Student: The target is a TNase-like domain-containing protein from Pseudomonadota: MRTGTAKKALFRSAFLFLALLPAAAFGDAAETVRVEYVLDGDSLVLDDGREVRLIGINAPEFGRDGAPHQPLAVEARAELARLAHGARVTLELDRELRDRYGRLLAHVRLADGTSIQETMLRRGLAWAIVIPPNLARLKERLAAENEARARQRGVWGRPDYAPVAAEKLTRADTGFRLVRGEIARVGHGRKMIFLDLAPRMALKVPRADWEKYFPGRPEDMVGRRVVARGWVTAHRDRLYLRVQHPSVLTLIE

The starting binder is a nanobody: QLQLVESGGGLVQAGGSLRLSCTASGSTYNMGWFRQGPGKEREFVAYIRKYNGDTYYADSVKGRFTISRDNAKNTLYLQMNSLKSEDTAVYYCAALDAGSSNVDMVWGKGTRVTVSS

Predicted complex (target, then binder):
């Protein structure tokens, strides 16, 4: 079964619509679809079987293999289902169309134009994530998240999700986290810049992403105290958190 | 082109069990089962992600149905236990085509399951 890519061309020629839909002035990738099922707080299945991964957010995860669900995972799925289950929504594609797992990457709007991503962030039921090149509407997502943080909604009001000091992390602490620390030094690899937060913990920034998105030099970060969000991974006896955009670093002090 | 062939449908008494199979002719990413009951629209039943094995179920089948995949046989299964009359439907296998640059969704022709009281 195929979904109608041809429908996009028809909507792109609606330039005489000046007053119709400001959001419809997005590029050529808008598509109206029906959501068949909500998998979790950041993934949908469409009535044509395609899986959609919501661009720019990460929701708390359900547990696997008998492990408990992360706090608010059930609530995040429930809110996304309340918004989208059985509904017609608009998918808006960005620069990168699919992830390495074959999922369609999209911004999703309700029939009234409301962004699903912004709604989930404003409720504190997801964290903003930033993975270039899919940067459309980043400012709006960050503003929605900041509102939730300021009001301690959802994940922002739970001690379970408080930032963890980098020096207290162990190899058992992989996965999506907020990590705090002071940048002690900068390391330079061939394709990566490392910002050391602890003897065995560093932020890693692809050099190309530093050059494109970050102000100043990496060395300007030494001595700065930060909270970073992202996935903690282990390699040998070290822990890393990939950062691809300055928006996921919060300067403190 | 990726082909999906379902089998295992049939007539079964309420409370009984049935196992559906779906064999793929080529490489797939995520796979799932959908069903269409009499006079109803097609609906989601179960889904499995290839890269980590995560499984998802519609609320109406959770606890009764189990989706699984045998990568060596390139075959998707649906074990259906404690069947009810409302499970009567044509069951469709669906898969993301890993051999396609667009990663298109491919559907099988379906296998009919009838649950009699």
């Amino acid at each position: 079964m195929r979904t109608g890519t041809a429908k996009k061309a028809l909507f792109r020629s609606a330039f005489l619509f000046l007053a119709l839909l400001p959001a419809a002035a997005f590029g050529d990738a808008a598509e109206t679809v029906r959501v068949e099922y909500v998998l979790d707080g950041d993934s949908l299945v469409l009535d044509d079987g395609r899986e959609v991964r919501l661009i720019g957010i990460n929701a708390p995860e359900f547990g696997r293999d008998g492990a408990p669900h992360q706090p608010l995972a059930v609530e995040a799925r429930a809110e996304l289902a309340r918004l989208a289950h059985g509904a017609r929504v608009t998918l808006e594609l960005d620069r990168e169309l699919r992830d390495r797992y074959g999922r369609l990457l999209a911004h999703v709007r309700l029939a009234d134009g409301t962004s699903i991503q912004e709604t989930m962030l404003r409720r504190g039921l997801a964290w903003a994530i930033v993975i270039p090149p899919n940067l459309a509407r980043l400012k709006e997502r960050l503003a929605a998240e900041n509102e939730a943080r300021a009001r301690q909604r959802g994940v922002w009001g739970r001690p379970d999700y408080a930032p963890v000091a980098a020096e207290k992390l162990t190899r058992a602490d992989t996965g999506f986290r907020l990590v705090r620390g002071e940048i002690a030094r900068v390391g330079h690899g061939r394709k990566m810049i490392f910002l050391d937060l602890a003897p065995r913990m560093a932020l890693k920034v692809p050099r190309a992403d530093w050059e494109k998105y970050f102000p100043g030099r990496p060395e300007d970060m030494v001595g700065r105290r930060v909270v970073a969000r992202g996935w903690v991974t282990a390699h040998r006896d070290r822990l890393y958190l990939r950062v691809q955009h300055p928006s996921v670093l919060t300067l403190i002090e | 082109q990726l082909q999906l062939v379902e089998s295992g449908g049939g007539l079964v008494q309420a409370g009984g069990s049935l196992r559906l199979s779906c064999t793929a002719s080529g490489s797939t990413y995520n796979m799932g089962w959908f069903r269409q009951g009499p006079g109803k629209e097609r609906e989601f039943v179960a889904y499995i992600r290839k890269y980590n094995g995560d499984t998802y179920y519609a609320d109406s089948v959770k606890g009764r149905f189990t989706i699984s995949r045998d990568n060596a046989k390139n075959t998707l299964y649906l074990q259906m236990n404690s069947l009810k009359s409302e499970d009567t439907a044509v069951y469709y296998c669906a898969a993301l085509d890993a051999g396609s640059s667009n990663v298109d969704m491919v559907w099988g022709k379906g296998t009919r399951v009838t649950v009699s009281s």

Where do they meet?

Tutor: On target strands carrying Leu39, Asp40 and Glu51, and on loops carrying Arg64, Arg98 and Tyr101. Numbering is sequential along each chain, not by an antibody scheme. All structures and effects on binding here are computed, presumably reasonable guesses rather than measurements.

Student: Would D54T/Y56K tighten or loosen the binder's grip?

Tutor: Loosen it greatly, by prediction. In the binder's CDR2 region, Asp54 forms a salt bridge with target Arg64, and Tyr56 rests against target Leu39. The mutant cannot be placed reliably. Losing either the charge pair or the aromatic cover could be responsible.

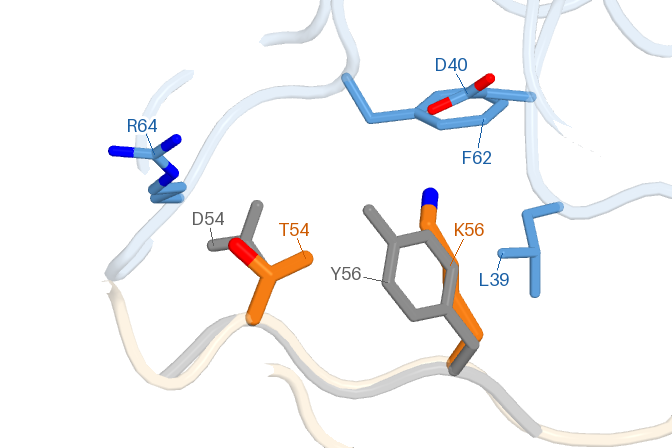
D54T/Y56K laid onto the earlier pose, with old side chains gray, new ones orange and target residues, including Leu39 and Arg64, blue. Here and below, any dashes link polar atoms that lie close in one sampled model; the text counts only contacts that most of the models share.

Student: Does M105F make the binder less effective?

Tutor: Yes, it is predicted to be less effective. Binder Met105 lies against target Gly49, and with phenylalanine the pose becomes uncertain. A rigid ring may not fit where a flexible chain does.

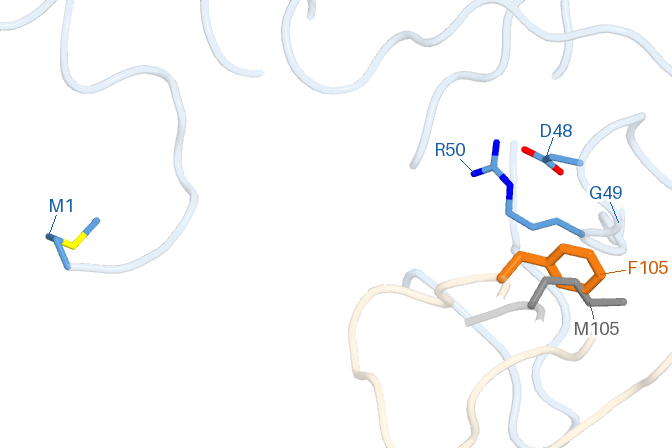
M105F near target Asp48, Gly49 and Arg50.

Student: Would N52S/A98P bind any differently from the running best?

Tutor: Yes, more strongly in the model, so it becomes the running best. Binder position 52 only grazes target Arg64 either way, while the new proline in CDR3 brushes target Arg98. A backbone hydrogen bond to that arginine passes from binder Asn102 to Ser100, and binder Val103 and Met105 gain contacts with target Leu104 and Arg50, respectively. Proline may reshape the loop, but neither mutation is isolated.

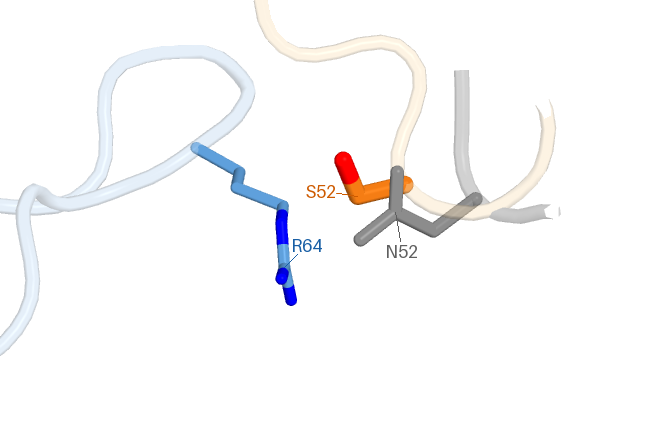
N52S beside target Arg64.

Student: Is binding enhanced by Y47F/S100T?

Tutor: No, predicted binding is sharply diminished, with no dependable pose. Binder Tyr47, just before CDR2, touches target Leu39 and hydrogen-bonds to target Glu51. Phenylalanine lacks the hydroxyl for that bond, although threonine might also disturb the backbone bond between binder Ser100 and target Arg98.

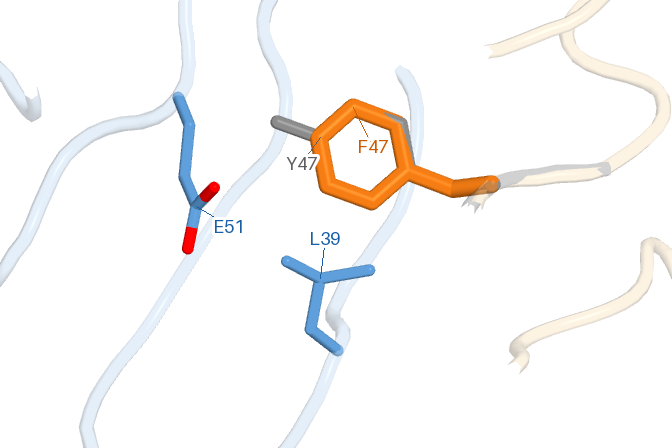
Y47F laid onto the earlier pose, by target Leu39 and Glu51.

Student: Is binding impaired by R49Y?

Tutor: Yes, severely, the model suggests. Binder Arg49 forms salt bridges with target Asp40 and Glu51 and a hydrogen bond with target Ser43. Neutral tyrosine cannot pair those charges, which may be why no convincing complex emerges.

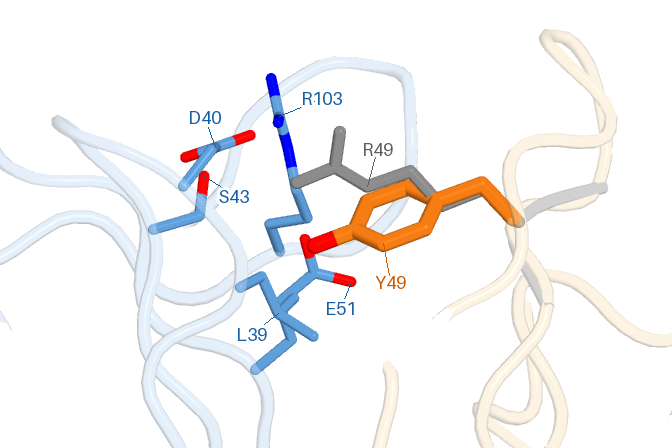
R49Y laid onto the earlier pose, among target Asp40, Ser43 and Glu51.

Student: What is your best estimate: does S52D strengthen, weaken or preserve binding?

Tutor: It weakens it greatly, by this estimate, and leaves the pose unresolved. Binder Ser52 only skims target Arg64, which might even be expected to welcome an acid, so the contacts don't explain this.

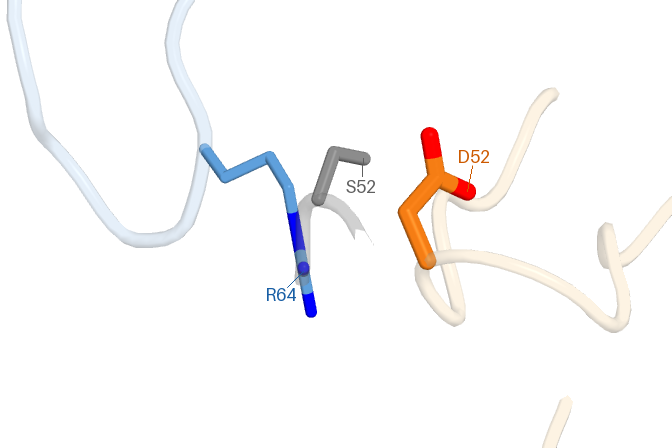
S52D beside target Arg64.

Student: Would R49K/S52Y tighten or loosen the grip?

Tutor: Loosen it a great deal in the prediction, which finds no reliable placement. Lysine keeps the charge of binder Arg49 but lacks the broad, forked tip that probably lets it span target Asp40 and Glu51. The bulky tyrosine near target Arg64 could also contribute.

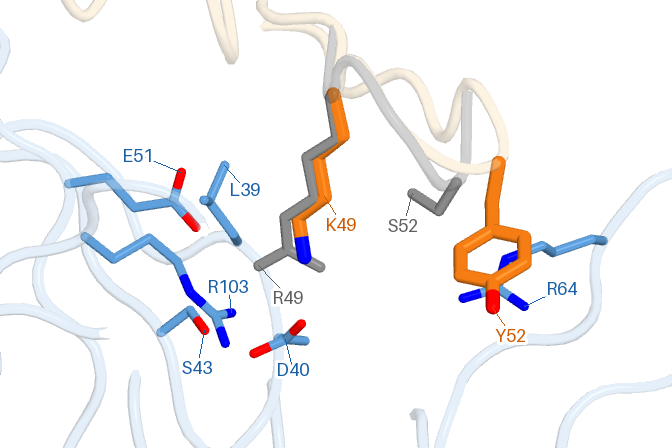
R49K/S52Y laid onto the earlier pose, with target Asp40, Glu51 and Arg64.

Student: Does Y29R/D54E render the binder less effective?

Tutor: Yes, less effective as modelled. Binder Tyr29, in CDR1, lies against target Tyr101 and Gly102. Arginine keeps the tyrosine contact and hydrogen-bonds to the backbone of target Arg100 and Tyr101, but leaves the glycine. Binder Glu54 still touches target Arg64, without the salt bridge, and binder Val103 loses target Leu104. The new bonds apparently don't repay the losses.

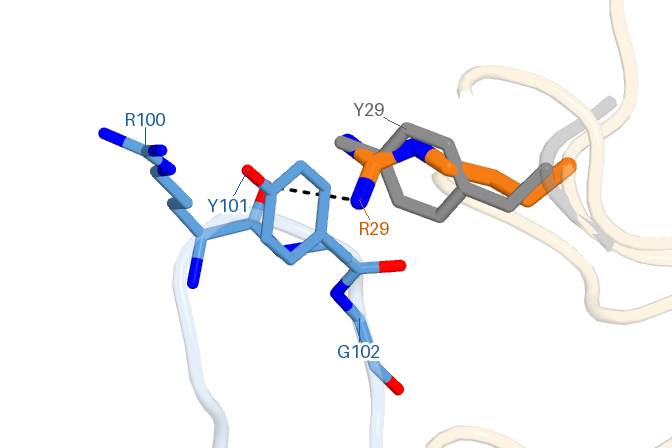
Y29R beside target Arg100, Tyr101 and Gly102.

Student: Would R49V bind any differently from the running best?

Tutor: Yes, far more weakly by prediction, with no trustworthy pose. Valine is short and nonpolar, so it presumably leaves target Asp40 and Glu51 without their partner.

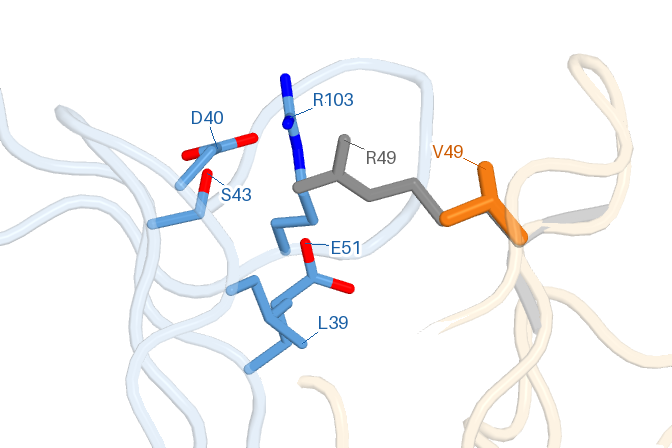
R49V laid onto the earlier pose, facing target Asp40, Ser43 and Glu51.

Student: Is binding enhanced by V103A?

Tutor: Yes, predicted binding is enhanced, and the mutation is carried forward. In CDR3, alanine keeps valine's contacts with target Arg98 and Leu104 but drops the one with target Arg103. Binder Pro98 gains a backbone hydrogen bond to target Arg98, so the smaller side chain may let the loop settle closer.

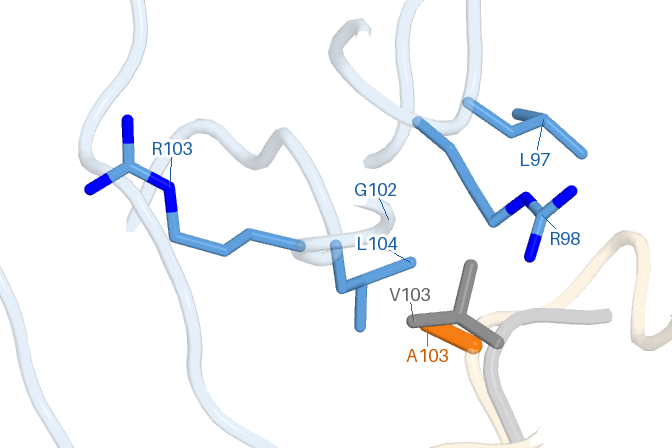
V103A among target Arg98, Arg103 and Leu104.

Student: Is binding impaired by Y47R/M105L?

Tutor: Yes, heavily in the model, which cannot settle on a pose. Arginine could pair with target Glu51, but may cover target Leu39 less well than binder Tyr47 does. Branched leucine may also fit poorly where binder Met105 meets target Gly49 and Arg50.

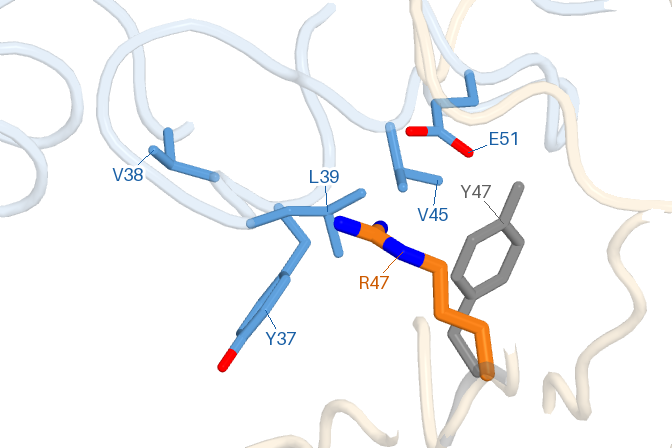
Y47R laid onto the earlier pose, near target Leu39, Val45 and Glu51.

Student: Would you estimate that Y29F/L96G strengthens, weakens or preserves binding?

Tutor: Strengthens, by this estimate, and both mutations join the running best. Binder Phe29 keeps target Tyr101 and Gly102 and adds target Arg98. Binder Gly96 gives up leucine's contact with target Gly102. Target Val45 now meets binder Tyr47 instead of Phe34, and binder Asp97 loses a backbone bond to target Arg98. Removing leucine may make room for the ring, but the credit cannot be divided.

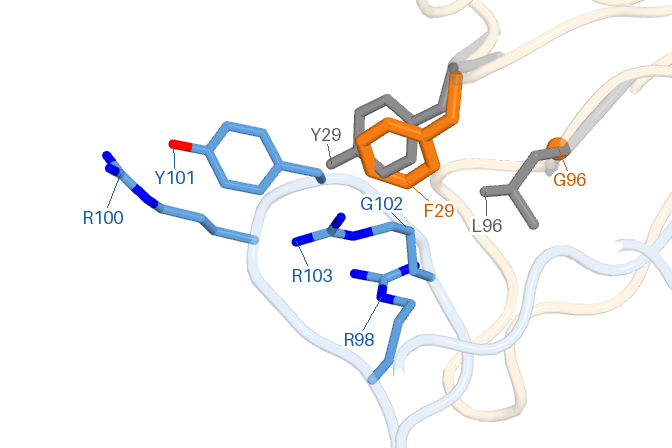
Y29F/L96G by target Arg98, Tyr101 and Gly102.

Student: Would Y47E/Y51R tighten or loosen the grip?

Tutor: Loosen it drastically, as computed, leaving no credible pose. Glutamate replaces binder Tyr47's hydrogen bond to target Glu51 with a likely repulsion, and removes a ring from target Leu39 and Val45. Losing binder Tyr51's ring against target Tyr101 may add to the cost.

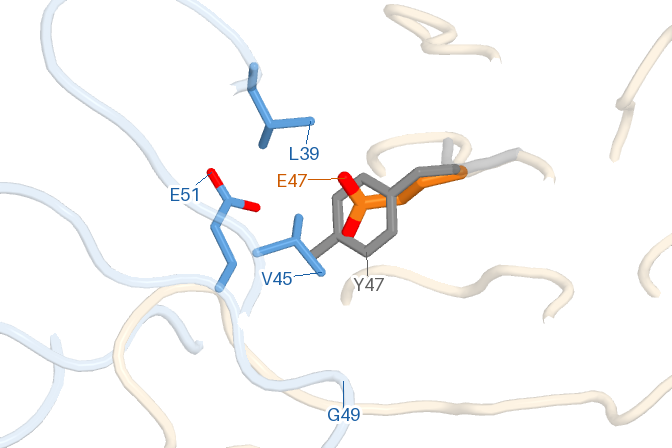
Y47E laid onto the earlier pose, near target Leu39, Val45 and Glu51.

Student: Does F29S/S100T make the binder less effective?

Tutor: Yes, much less, by prediction. Binder Phe29 nestles against target Arg98, Tyr101 and Gly102, whereas serine hardly reaches the tyrosine. Binder Thr100 retains the backbone bond to target Arg98, so the missing ring is the likelier cause, though it isn't isolated.

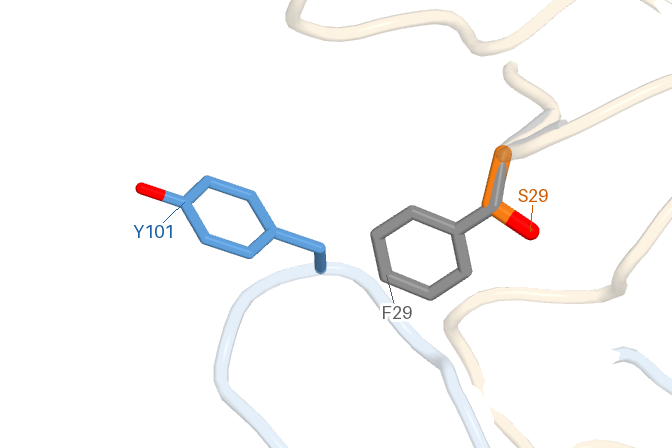
F29S beside target Tyr101, with the old binder laid onto the new pose.

Student: Would D54W/N102E bind any differently from the running best?

Tutor: Yes, it is expected to bind far more weakly, and its placement is unclear. Tryptophan removes binder Asp54's salt bridge to target Arg64 and adds bulk. Binder Asn102 only brushes target Arg50, Leu97 and Leu104, but a charge near those leucines might also be costly.

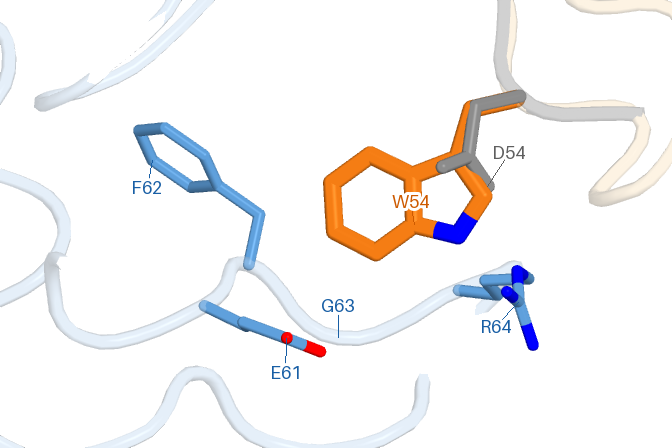
D54W laid onto the earlier pose, by target Phe62 and Arg64.

Student: Is binding enhanced by P98A/A103V?

Tutor: No, it is essentially unaltered in the model, so the running best stays. Binder position 98 loses its backbone bond to target Arg98, but binder Asn102 gains one, perhaps compensating. Binder Val103 touches target Arg98 and Leu104 as alanine does. Both mutations restore starting residues, so the proline and alanine pair seems dispensable in this setting.

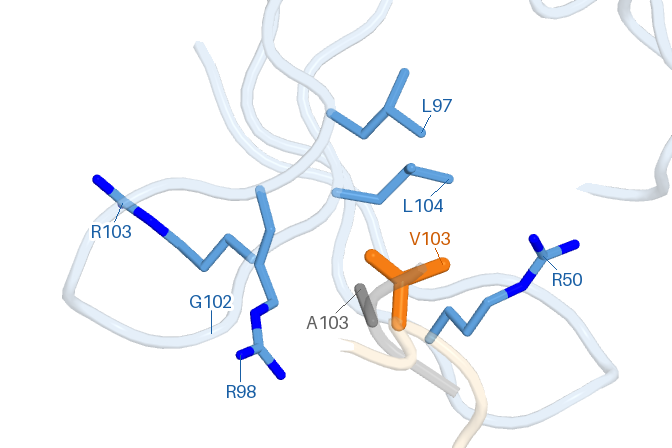
A103V near target Arg98 and Leu104.

Student: Is binding impaired by R49H?

Tutor: Yes, greatly, by prediction, and no firm pose appears. Histidine is shorter than arginine and mostly neutral, so it probably cannot bridge target Asp40 and Glu51.

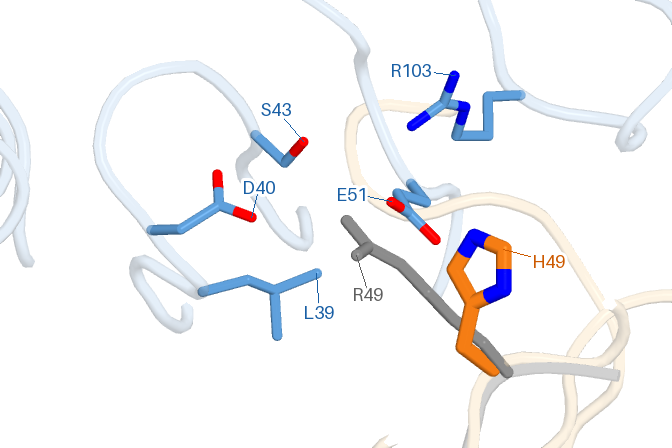
R49H laid onto the earlier pose, among target Asp40, Ser43 and Glu51.

Student: Which design is best overall?

Tutor: The one carrying Y29F/N52S/L96G/A98P/V103A. It is predicted to bind far better than the start, with a confidently modelled interface.

Its sequence is: QLQLVESGGGLVQAGGSLRLSCTASGSTFNMGWFRQGPGKEREFVAYIRKYSGDTYYADSVKGRFTISRDNAKNTLYLQMNSLKSEDTAVYYCAAGDPGSSNADMVWGKGTRVTVSS

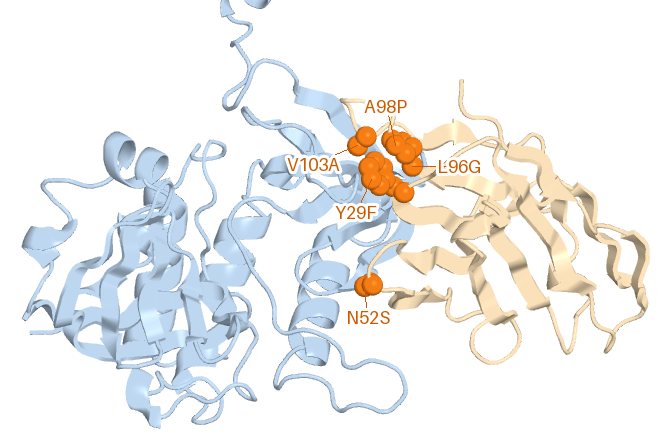
The final complex, with the target pale blue, the binder pale orange and side chains that differ from the start as orange spheres.

Student: What does this target want from a binder?

Tutor: The predictions most clearly favor arginine at binder position 49, facing target Asp40, Ser43 and Glu51, despite the like charge of target Arg103 nearby. Tyrosine, valine and histidine each fare far worse there, as does lysine in a double mutant.

They also favor binder Tyr47, whose ring and hydroxyl suit target Leu39 and Glu51, an aromatic residue at binder position 29 against the target's Tyr101 loop, and binder Asp54 opposite target Arg64. These preferences rest on paired mutations, so they are less certain.

In CDR3, the favored designs keep a backbone hydrogen bond to target Arg98, though the residue supplying it can vary, along with a small nonpolar side chain at binder position 103 and flexible Met105. On the binder, the predictions argue against phenylalanine at 105, aspartate at 52, and anything that strips the target's acidic patch of its partners.